# A nanobody against a pyridoxamine 5'-phosphate oxidase-like protein

The surface that this nanobody covered ran from a helix across neighbouring strands and out onto several loops. It belonged to our target, a pyridoxamine 5'-phosphate oxidase-like protein from Streptosporangiales. None of these binders was made or assayed; both the structures and the effects on binding were computed.

The target sequence: MKAEKDDPRSISREQSLALAASVPIGRVVYTDQALPAVIPMNFVLDGDEVVIHIESGSTLAAAIPNAVVAFQVDDFDSDTTTGWTVTITGQARLVDGGEERTRLARLPLRPWVPTKNGRFIRIPARHVAGHRLGPARTDTLDEVVAQGQMP

The starting nanobody: EVQLVESGGGLVQPGGSLRLSCAASGRIRSSTTMAWYRQAPGKGRELVAGILGTTNINYADSVKGRFTISRDNAKNTLYLQMNSLRPEDTAVYYCAATNDPDVDPSSTNPDDYDYWGQGTLVTVSS

In silico complex, binder last:
């Protein structure tokens, strides 16, 4: 929904998910009592689903199960002015227990606060929008320089 | 800037093993695509293996099952474990990297990569 079909900076779904999987932290974007909220989270991709581990009883745990949320990941180098952003949108699902919880507990999640009685949330990648940030390789910079004589 | 330095090349008998290392400095990140290429005498550079992150990996058909690419982001080092070496594996091996997010590990086009090491020679002699 946020990326245009003809946007030259768009990144394919498969490459976007591969880029997202290469970094450990993103942000959950959700609605909390009619207000937008954003919380940074450690995560992993399990197939094409975002997996996060959150405290039971937290405000986040109350707000996001069954809601449509976004999960945003980026990696940007300010010195080279290059990077990318990926937004994953889907309906968050609480993992109730059993074998699925046991398997997810083995994933390499590293929450910055130890989570003792945590719950797993899965966010299926229903929609994925990826974008390159900064100049394209040679063609974009050369075209801008050739045409961008600005007084 | 990014600097890449390969090591671990040498002379080995057919069927032997070598482990190549590529020490990276500068702005190599976990989302940087890295690769090993090789160049035999009189030929162009060809992809051996590519990696994005630590788990998104591609191998050229000629090395599948014999070579293993891996990456240690904490040490900023790319590895190539080469087993069951054959005389046709004789080449200069190059480490390559790019921060272009459109380049995935299957790219066979050397022009997709921005940074290159000086190369390390591998000789497999019968």
């Amino acid at each position: 929904m946020k990326a245009e079909k003809d946007d030259p900076r768009s990144i394919s779904r498969e490459q976007s998910l591969a880029l997202a999987a290469s970094v450990p932290i993103g942000r959950v974007v959700y609605t909390d009592q009619a207000l937008p909220a954003v919380i940074p989270m450690n995560f992993v991709l399990d197939g094409d689903e975002v997996v996060i581990h959150i405290e039971s009883g937290s405000t986040l745990a109350a707000a996001i199960p069954n809601a449509v949320v976004a999960f945003q990941v980026d990696d940007f180098d300010s010195d080279t002015t290059t990077g990318w952003t990926v937004t994953i949108t889907g309906q968050a699902r609480l993992v109730d227990g059993g074998e699925e919880r046991t398997r997810l507990a083995r994933l390499p999640l590293r929450p910055w606060v130890p989570t003792k009685n945590g719950r797993f949330i899965r966010i299926p990648a229903r929609h994925v929008a990826g974008h390159r940030l900064g100049p394209a390789r040679t063609d974009t910079l050369d075209e801008v320089v050739a045409q961008g004589q600005m007084p | 800037e990014v600097q890449l330095v390969e090591s671990g090349g040498g002379l080995v008998q057919p069927g032997g093993s070598l482990r190549l290392s590529c020490a990276a400095s500068g702005r190599i990140r976990s989302s940087t695509t890295m690769a090993w290429y090789r160049q035999a005498p009189g030929k162009g550079r060809e992809l051996v293996a590519g990696i994005l992150g630590t788990t998104n990996i591609n191998y050229a058909d000629s090395v599948k099952g014999r070579f293993t690419i891996s990456r240690d982001n904490a040490k900023n080092t790319l590895y190539l474990q080469m087993n069951s070496l054959r005389p046709e594996d004789t080449a200069v091996y190059y480490c390559a990297a790019t921060n272009d997010p459109d380049v995935d590990p299957s790219s066979t086009n050397p022009d997709d990569y921005d940074y290159w090491g000086q190369g390390t020679l591998v000789t497999v002699s019968s």

Residues were numbered sequentially along each chain, without an antibody numbering scheme. Each variant was built on the best design so far, which we will call the reference, and compared with it. All mutations were in the nanobody, whose binding loops are CDR1, CDR2 and CDR3.

## Asp100 to Asn

Let us begin in CDR3, where Asp100 lay against the target's Arg137 and formed a salt bridge with it. Changing it to Asn was predicted to weaken binding, so the starting design remained the reference.

The variant could not be placed reliably on the target. Asn has nearly the shape of Asp without the charge, which suggested that attraction to the arginine mattered.

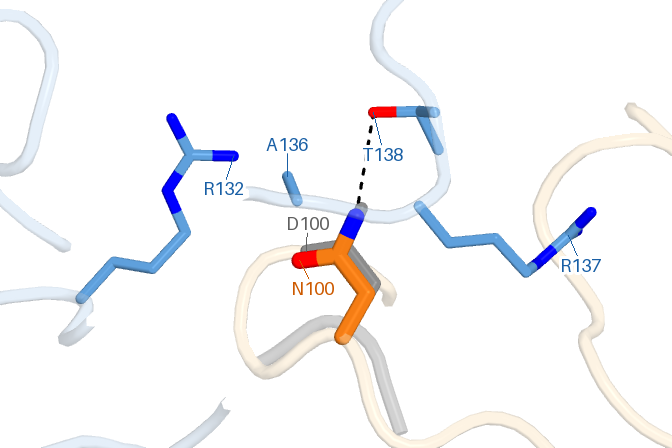
Asp100 to Asn near the target's Arg132 and Arg137, with the old side chain gray, the new one orange and target residues blue. These views use one predicted model apiece and draw its polar contacts as dashes; the text goes by what most predictions agree on, which may be fewer bonds.

## Ser31 to Tyr

In CDR1, Ser31 hydrogen-bonded to the target's Asp75 and Trp84 and rested against that tryptophan. With Tyr in its place, predicted binding weakened, and the mutation was dropped.

No dependable binding geometry emerged. A large aromatic ring probably could not fit where the small serine had reached its partners.

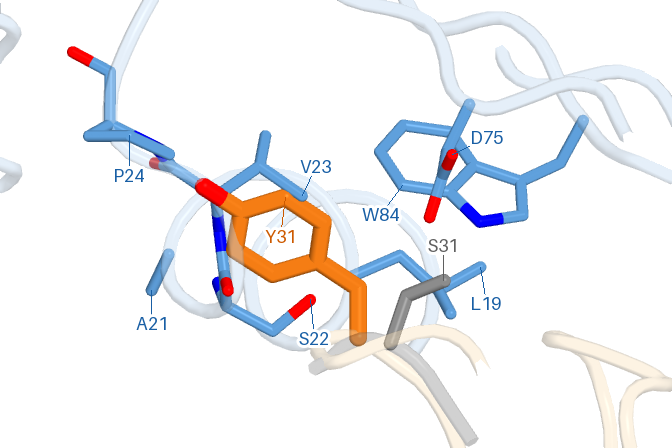
Ser31 to Tyr, laid onto the earlier design's pose, near the target's Ser22, Asp75 and Trp84.

## Tyr113 to Trp

Tyr113, in CDR3, only grazed the target's Arg137. Its mutation to Trp was predicted to strengthen binding greatly, and this variant became the reference.

Yet the tryptophan also just brushed Arg137, so the contacts did not explain the gain. The larger ring may have supported the loop's own shape.

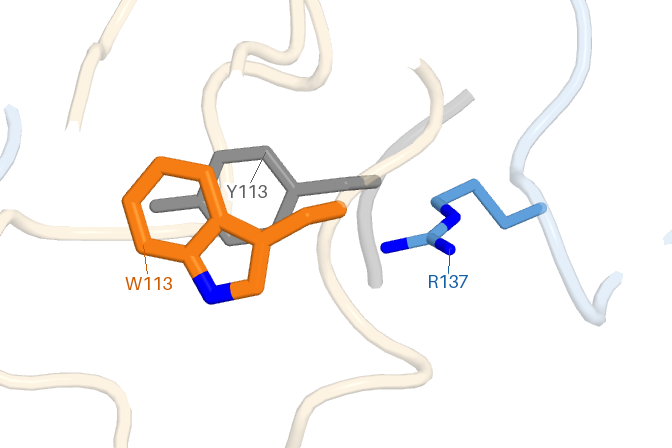
Tyr113 to Trp beside the target's Arg137.

## Pro101 to Leu

Pro101 of CDR3 nestled among the target's Ile11, Leu19, Trp84 and Arg132, while its backbone hydrogen-bonded to Gln15. Leucine here was predicted to weaken binding sharply, and the proline stayed.

The modelled complex was too uncertain to show new contacts. Since Leu is also hydrophobic, the likely loss was proline's compact shape or its restraint on the backbone.

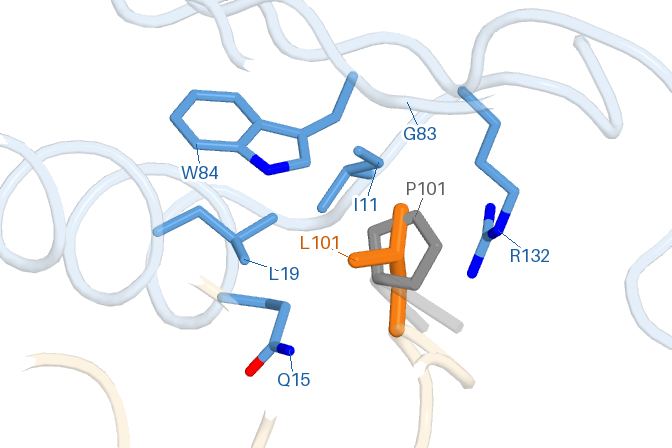
Pro101 to Leu among the target's Ile11, Gln15, Leu19, Trp84 and Arg132.

## Ser30 to Arg, Asp104 to Pro and Asp111 to Arg

This variant combined Ser30 to Arg in CDR1 with Asp104 to Pro and Asp111 to Arg in CDR3. Ser30 had hydrogen-bonded to the backbone of the target's Ser22, Asp104 had skimmed its Gln15, and the backbone of Asp111 had hydrogen-bonded to its Arg137. Together the mutations were predicted to strengthen binding, and all three were carried forward.

Arg30 now leaned on the target's Val23, though near the like charge of its Arg110. Pro104 still only skimmed Gln15, and Arg111 had no lasting target contact. Elsewhere, the binder's Ser31 gained packing against Asp75, and its Asp100 lost packing against Arg137. Proline may have stiffened the loop, but no single mutation could be credited.

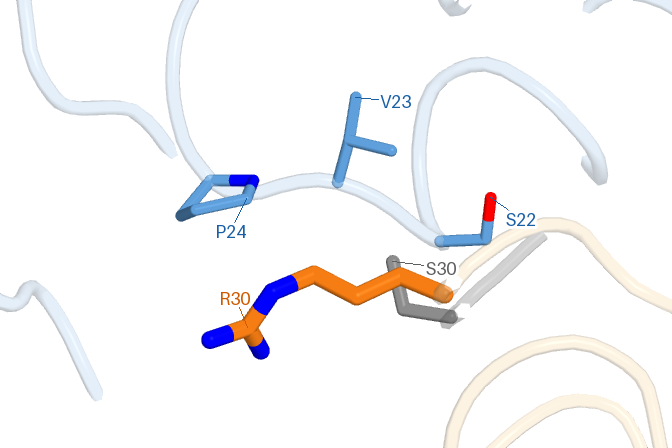
Ser30 to Arg beside the target's Ser22, Val23 and Pro24.

## Pro101 to Thr

Next, Thr replaced Pro101 in its seat among the target's Ile11, Leu19, Trp84 and Arg132. Predicted binding became much weaker, and the reference stood.

Threonine kept most of the packing and the backbone bond to the target's Gln15, but no longer lay against Arg132. The binder's Val103 also lost its backbone bond to Gln15, suggesting that proline had helped position the neighbouring stretch of loop.

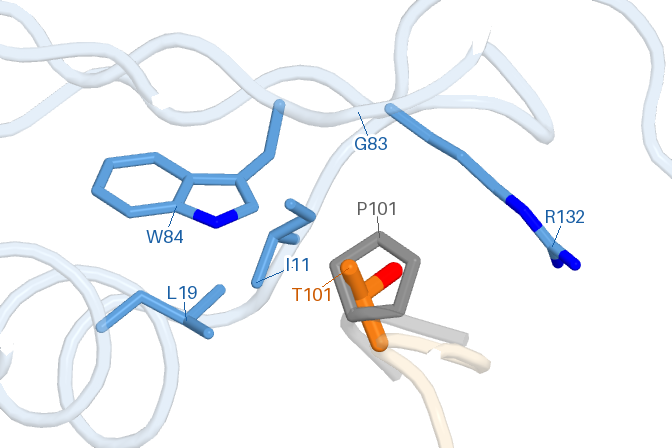
Pro101 to Thr among the target's Ile11, Leu19, Trp84 and Arg132.

## Pro105 to Ala

Farther along CDR3, Pro105 had no persistent contact with the target. Replacing it with Ala was predicted to strengthen binding, and the alanine joined the reference.

It made no lasting contact either, leaving the result unexplained at the interface. Perhaps a freer backbone here let the loop settle more comfortably.

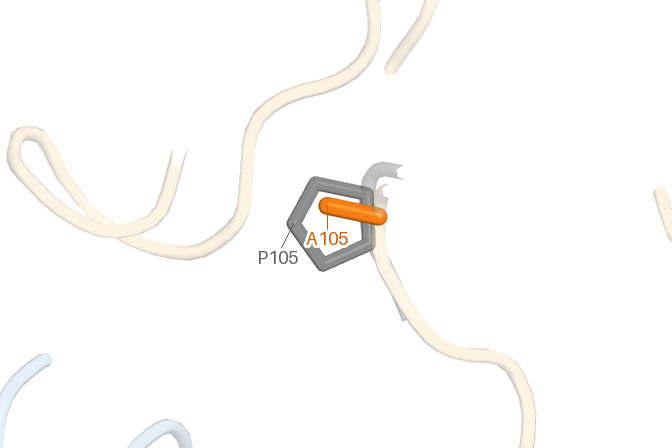
Pro105 to Ala, with no target residue close enough to be drawn.

## Arg29 to Leu

Arg29 of CDR1 stretched along the target's Asp75, Phe76 and Asp77, forming salt bridges with the aspartates and a hydrogen bond to the Phe76 backbone. The mutation to Leu was predicted to weaken binding severely and was discarded.

Leucine rested on the target's Thr82 instead, while the binder's Arg27 gained packing against Asp79. A hydrocarbon side chain offers neither charge nor hydrogen bonds, which probably made it a poor partner for this acidic strand.

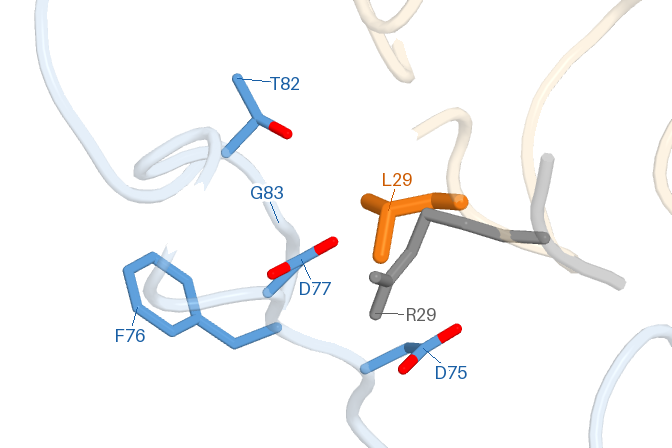
Arg29 to Leu near the target's Asp75, Phe76, Asp77 and Thr82.

## Asp102 to Ser

Asp102, in CDR3, formed a salt bridge with the target's Arg132. When it became Ser, predicted binding hardly moved, and the reference kept Asp.

Serine made only glancing contact with the target's Gln15 and Arg132. The bridge apparently added little, as can happen when pairing charges barely repays the cost of taking them out of water.

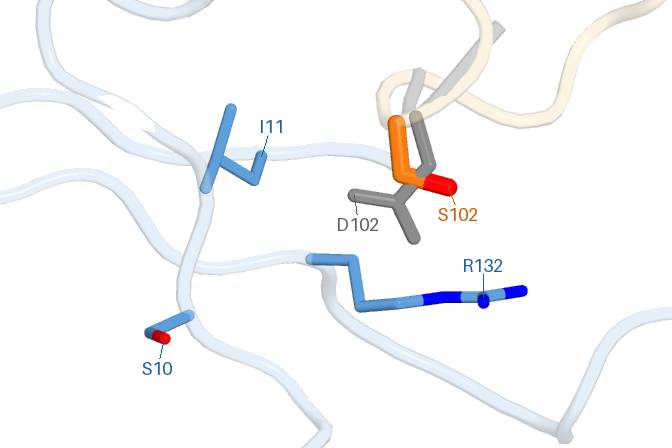
Asp102 to Ser near the target's Ser10, Ile11 and Arg132.

## Ser31 to Gly

Here Ser31, the hydrogen-bond partner of the target's Asp75 and Trp84, became Gly. The prediction was for far weaker binding, so serine was retained.

No trustworthy placement was found. Glycine removes the hydroxyl and loosens the backbone; taken with the tyrosine result, this suggested a need for a small side chain that could hydrogen-bond.

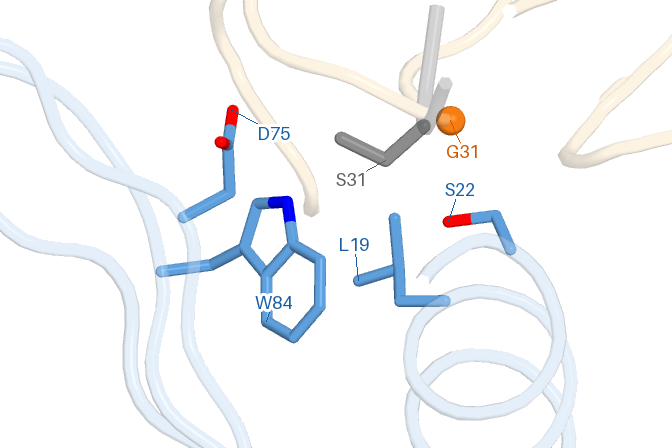
Ser31 to Gly near the target's Leu19, Ser22, Asp75 and Trp84.

## Arg30 to Lys, Pro101 to Asp and Asp102 to Tyr

Arg30 to Lys came together with Pro101 to Asp and Asp102 to Tyr. In the reference, Arg30 lightly touched the target's Ser22, Val23, Pro24 and Asp75, Pro101 occupied its hydrophobic patch, and Asp102 paired with its Arg132. The combination was predicted to weaken binding greatly and was set aside.

The new contacts could not be established. A charge placed against hydrophobic residues at position 101 was a plausible cause, although this variant did not isolate it.

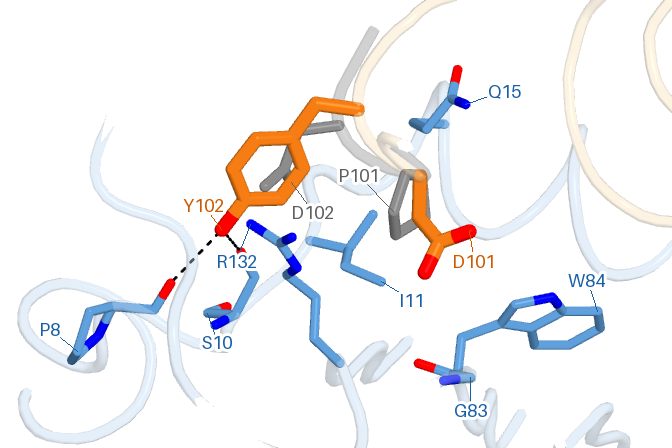
Pro101 to Asp and Asp102 to Tyr near the target's Ile11, Gln15, Trp84 and Arg132.

## Arg27 to Lys

Arg27 of CDR1 made a salt bridge with the target's Asp77 and lay against its Thr80. Swapping it for Lys left predicted binding about the same, and Arg stayed.

Lysine bridged to the target's Asp77 and Asp79. Either positive side chain seemed to suit this acidic stretch.

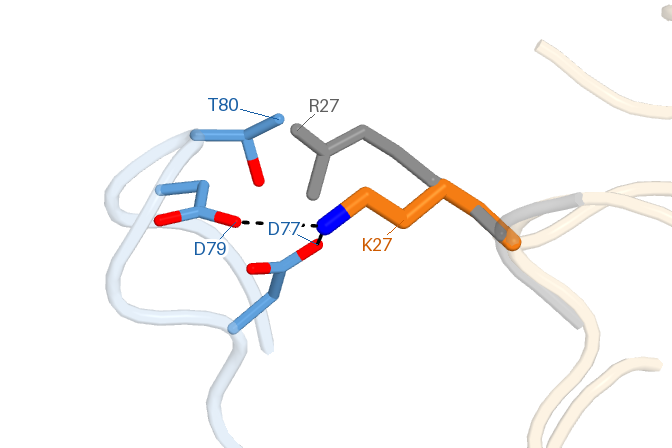
Arg27 to Lys beside the target's Asp77, Asp79 and Thr80.

## Pro101 to Leu on a later reference

Pro101 to Leu came up again, now with Pro104 and Ala105 in the loop. Pro101 still sat against the target's Ile11, Leu19, Trp84 and Arg132. Binding was again predicted to weaken steeply, and the reference was unchanged.

This time we could see the contacts. Leucine kept the backbone bond to the target's Gln15 and the packing, except against Arg132. In CDR1, Arg30 gained packing against the target's Ser22, but Arg29 lost its hydrogen bond to the Phe76 backbone and Ser31 lost its bond to Asp75. The bulkier residue may have shifted how the whole nanobody sat.

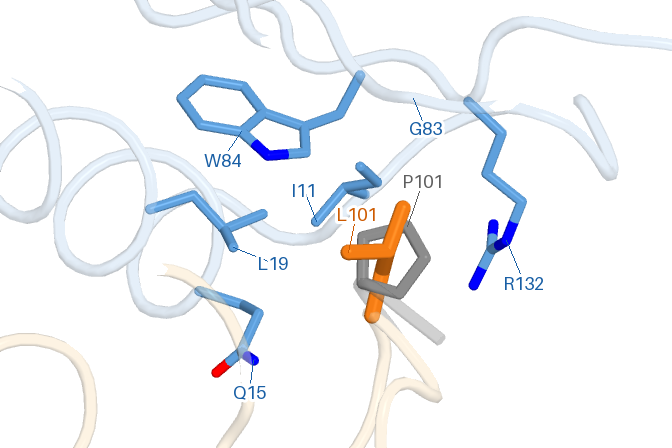
Pro101 to Leu with the target's Ile11, Gln15, Leu19, Trp84 and Arg132.

## Arg29 to Ser, Arg30 to Leu and Asp114 to Thr

This variant joined Arg29 to Ser and Arg30 to Leu with Asp114 to Thr in CDR3. Arg29 had engaged the target's acidic strand, Arg30 had made only light contacts, and Asp114 by now had no steady partner. The set was predicted to weaken binding and was not kept.

Ser29 hydrogen-bonded to the target's Asp75, Leu30 grazed its Ser22, and Thr114 remained unengaged. The binder's Arg27 and Leu52 gained packing against Asp79 and Ser22 respectively, while its Asn56 came off Ala18. Losing the salt bridges of Arg29 was the likeliest cost, given the earlier leucine result there.

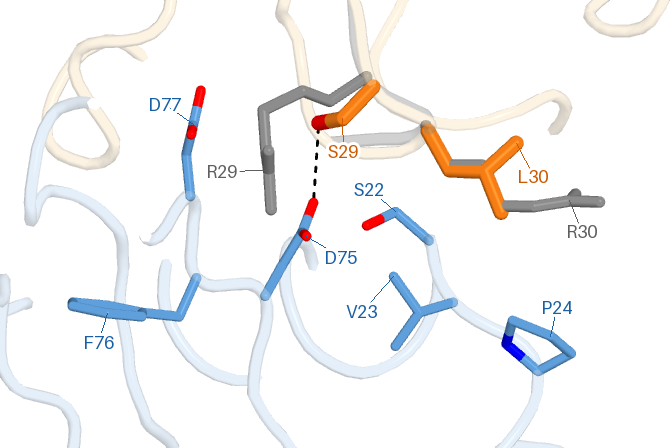
Arg29 to Ser and Arg30 to Leu near the target's Ser22, Asp75, Phe76 and Asp77.

## Arg29 to His, Pro101 to Tyr and Asp112 to Trp

Then came Arg29 to His, Pro101 to Tyr and Asp112 to Trp. The first two positions faced the acidic strand and the hydrophobic patch, while Asp112 of CDR3 just reached the target's Arg137. Predicted binding weakened drastically, and none was carried forward.

His29 lay against the target's Asp75 and Asp77 and hydrogen-bonded to the Asp75 backbone, without salt bridges. Tyr101 kept contact with the target's Gln15 and Trp84, but traded Ile11, Leu19 and Arg132 for packing and hydrogen bonds at Thr82 and Gly83. Trp112 found no stable partner. Among other shifts, the binder's Arg30 gained a salt bridge to Asp75 and its Arg27 lost the one to Asp77. The new contacts apparently could not replace the old, though the blame could not be apportioned.

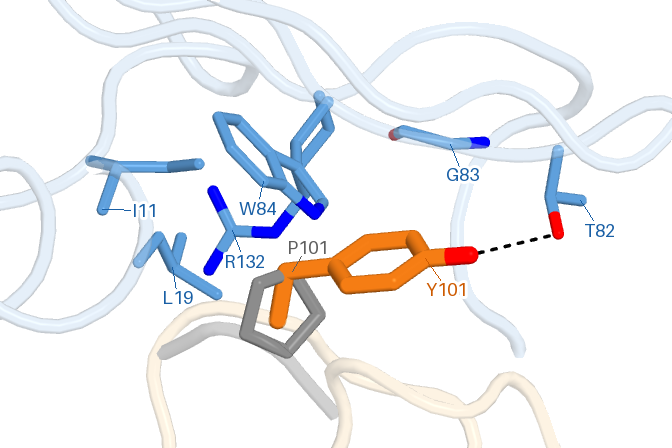
Pro101 to Tyr near the target's Ile11, Leu19, Thr82, Gly83 and Trp84.

## Asn56 to Thr

In CDR2, Asn56 rested on Ala18 of the target's helix. Mutation to Thr made no appreciable difference to predicted binding, so Asn remained.

Threonine rested on the same alanine, suggesting that this contact did not depend on the amide.

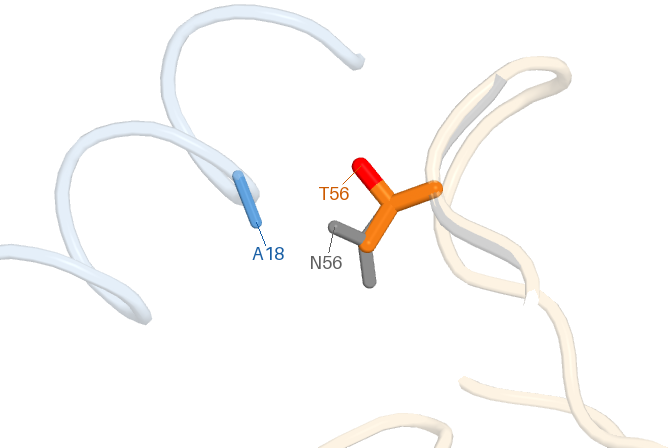
Asn56 to Thr beside the target's Ala18.

## Arg30 to Lys, Met34 to Leu and Arg111 to Asn

Arg30 to Lys was combined with Met34 to Leu, also in CDR1, and Arg111 to Asn. Arg30 had brushed the target around Val23, and the other two had no regular contact with it. Predicted binding was essentially unchanged, as was the reference.

Lys30 still made light contacts, Leu34 made no steady ones, and the Asn111 backbone hydrogen-bonded to the target's Arg137. The binder's Arg29 lost its salt bridge to Asp77. These changes may have been minor, or may have cancelled.

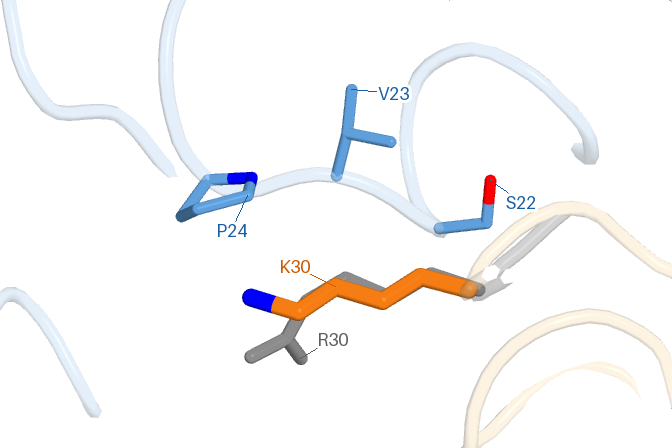
Arg30 to Lys beside the target's Ser22, Val23 and Pro24.

## The resulting design and what the target asked of it

The best design carried Tyr113 to Trp, Ser30 to Arg, Asp104 to Pro, Asp111 to Arg and Pro105 to Ala. It was predicted to bind far more strongly than the start, with a confidently modelled interface.

Its sequence: EVQLVESGGGLVQPGGSLRLSCAASGRIRRSTTMAWYRQAPGKGRELVAGILGTTNINYADSVKGRFTISRDNAKNTLYLQMNSLRPEDTAVYYCAATNDPDVPASSTNPRDWDYWGQGTLVTVSS

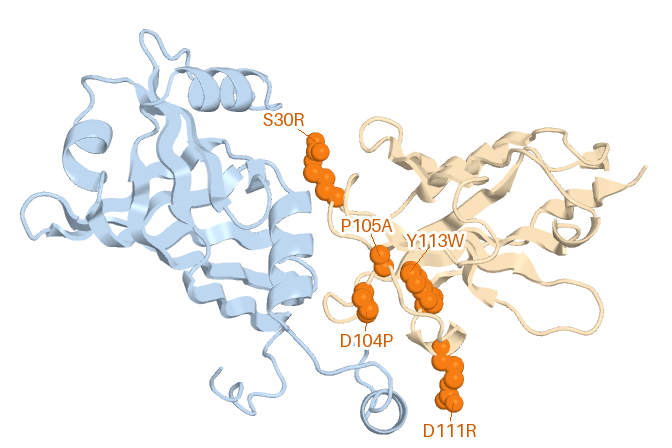
The whole final complex, with the target pale blue, the binder pale orange and side chains that differ from the start as orange spheres.

So what did the predictions favor? The binder's interface rested chiefly on an arginine at 29 along the target's Asp75 to Asp77, a small hydrogen-bonding serine at 31 against Asp75 and Trp84, and a compact proline at 101 among Ile11, Leu19, Trp84 and Arg132. A negative charge at 100, facing the target's Arg137, was also preferred. Leu52 and Val103 of the binder contacted the helix but were never varied.

There was latitude for Arg or Lys at binder position 27, Asn or Thr at 56, and Asp or Ser at 102. The predicted gains came from residues with little direct contact, most clearly Trp113 and Ala105. The predictions therefore favored varying the loop around the main contacts, while avoiding loss of charge at 29 or 100, a bulky or absent side chain at 31, and replacement of the proline at 101.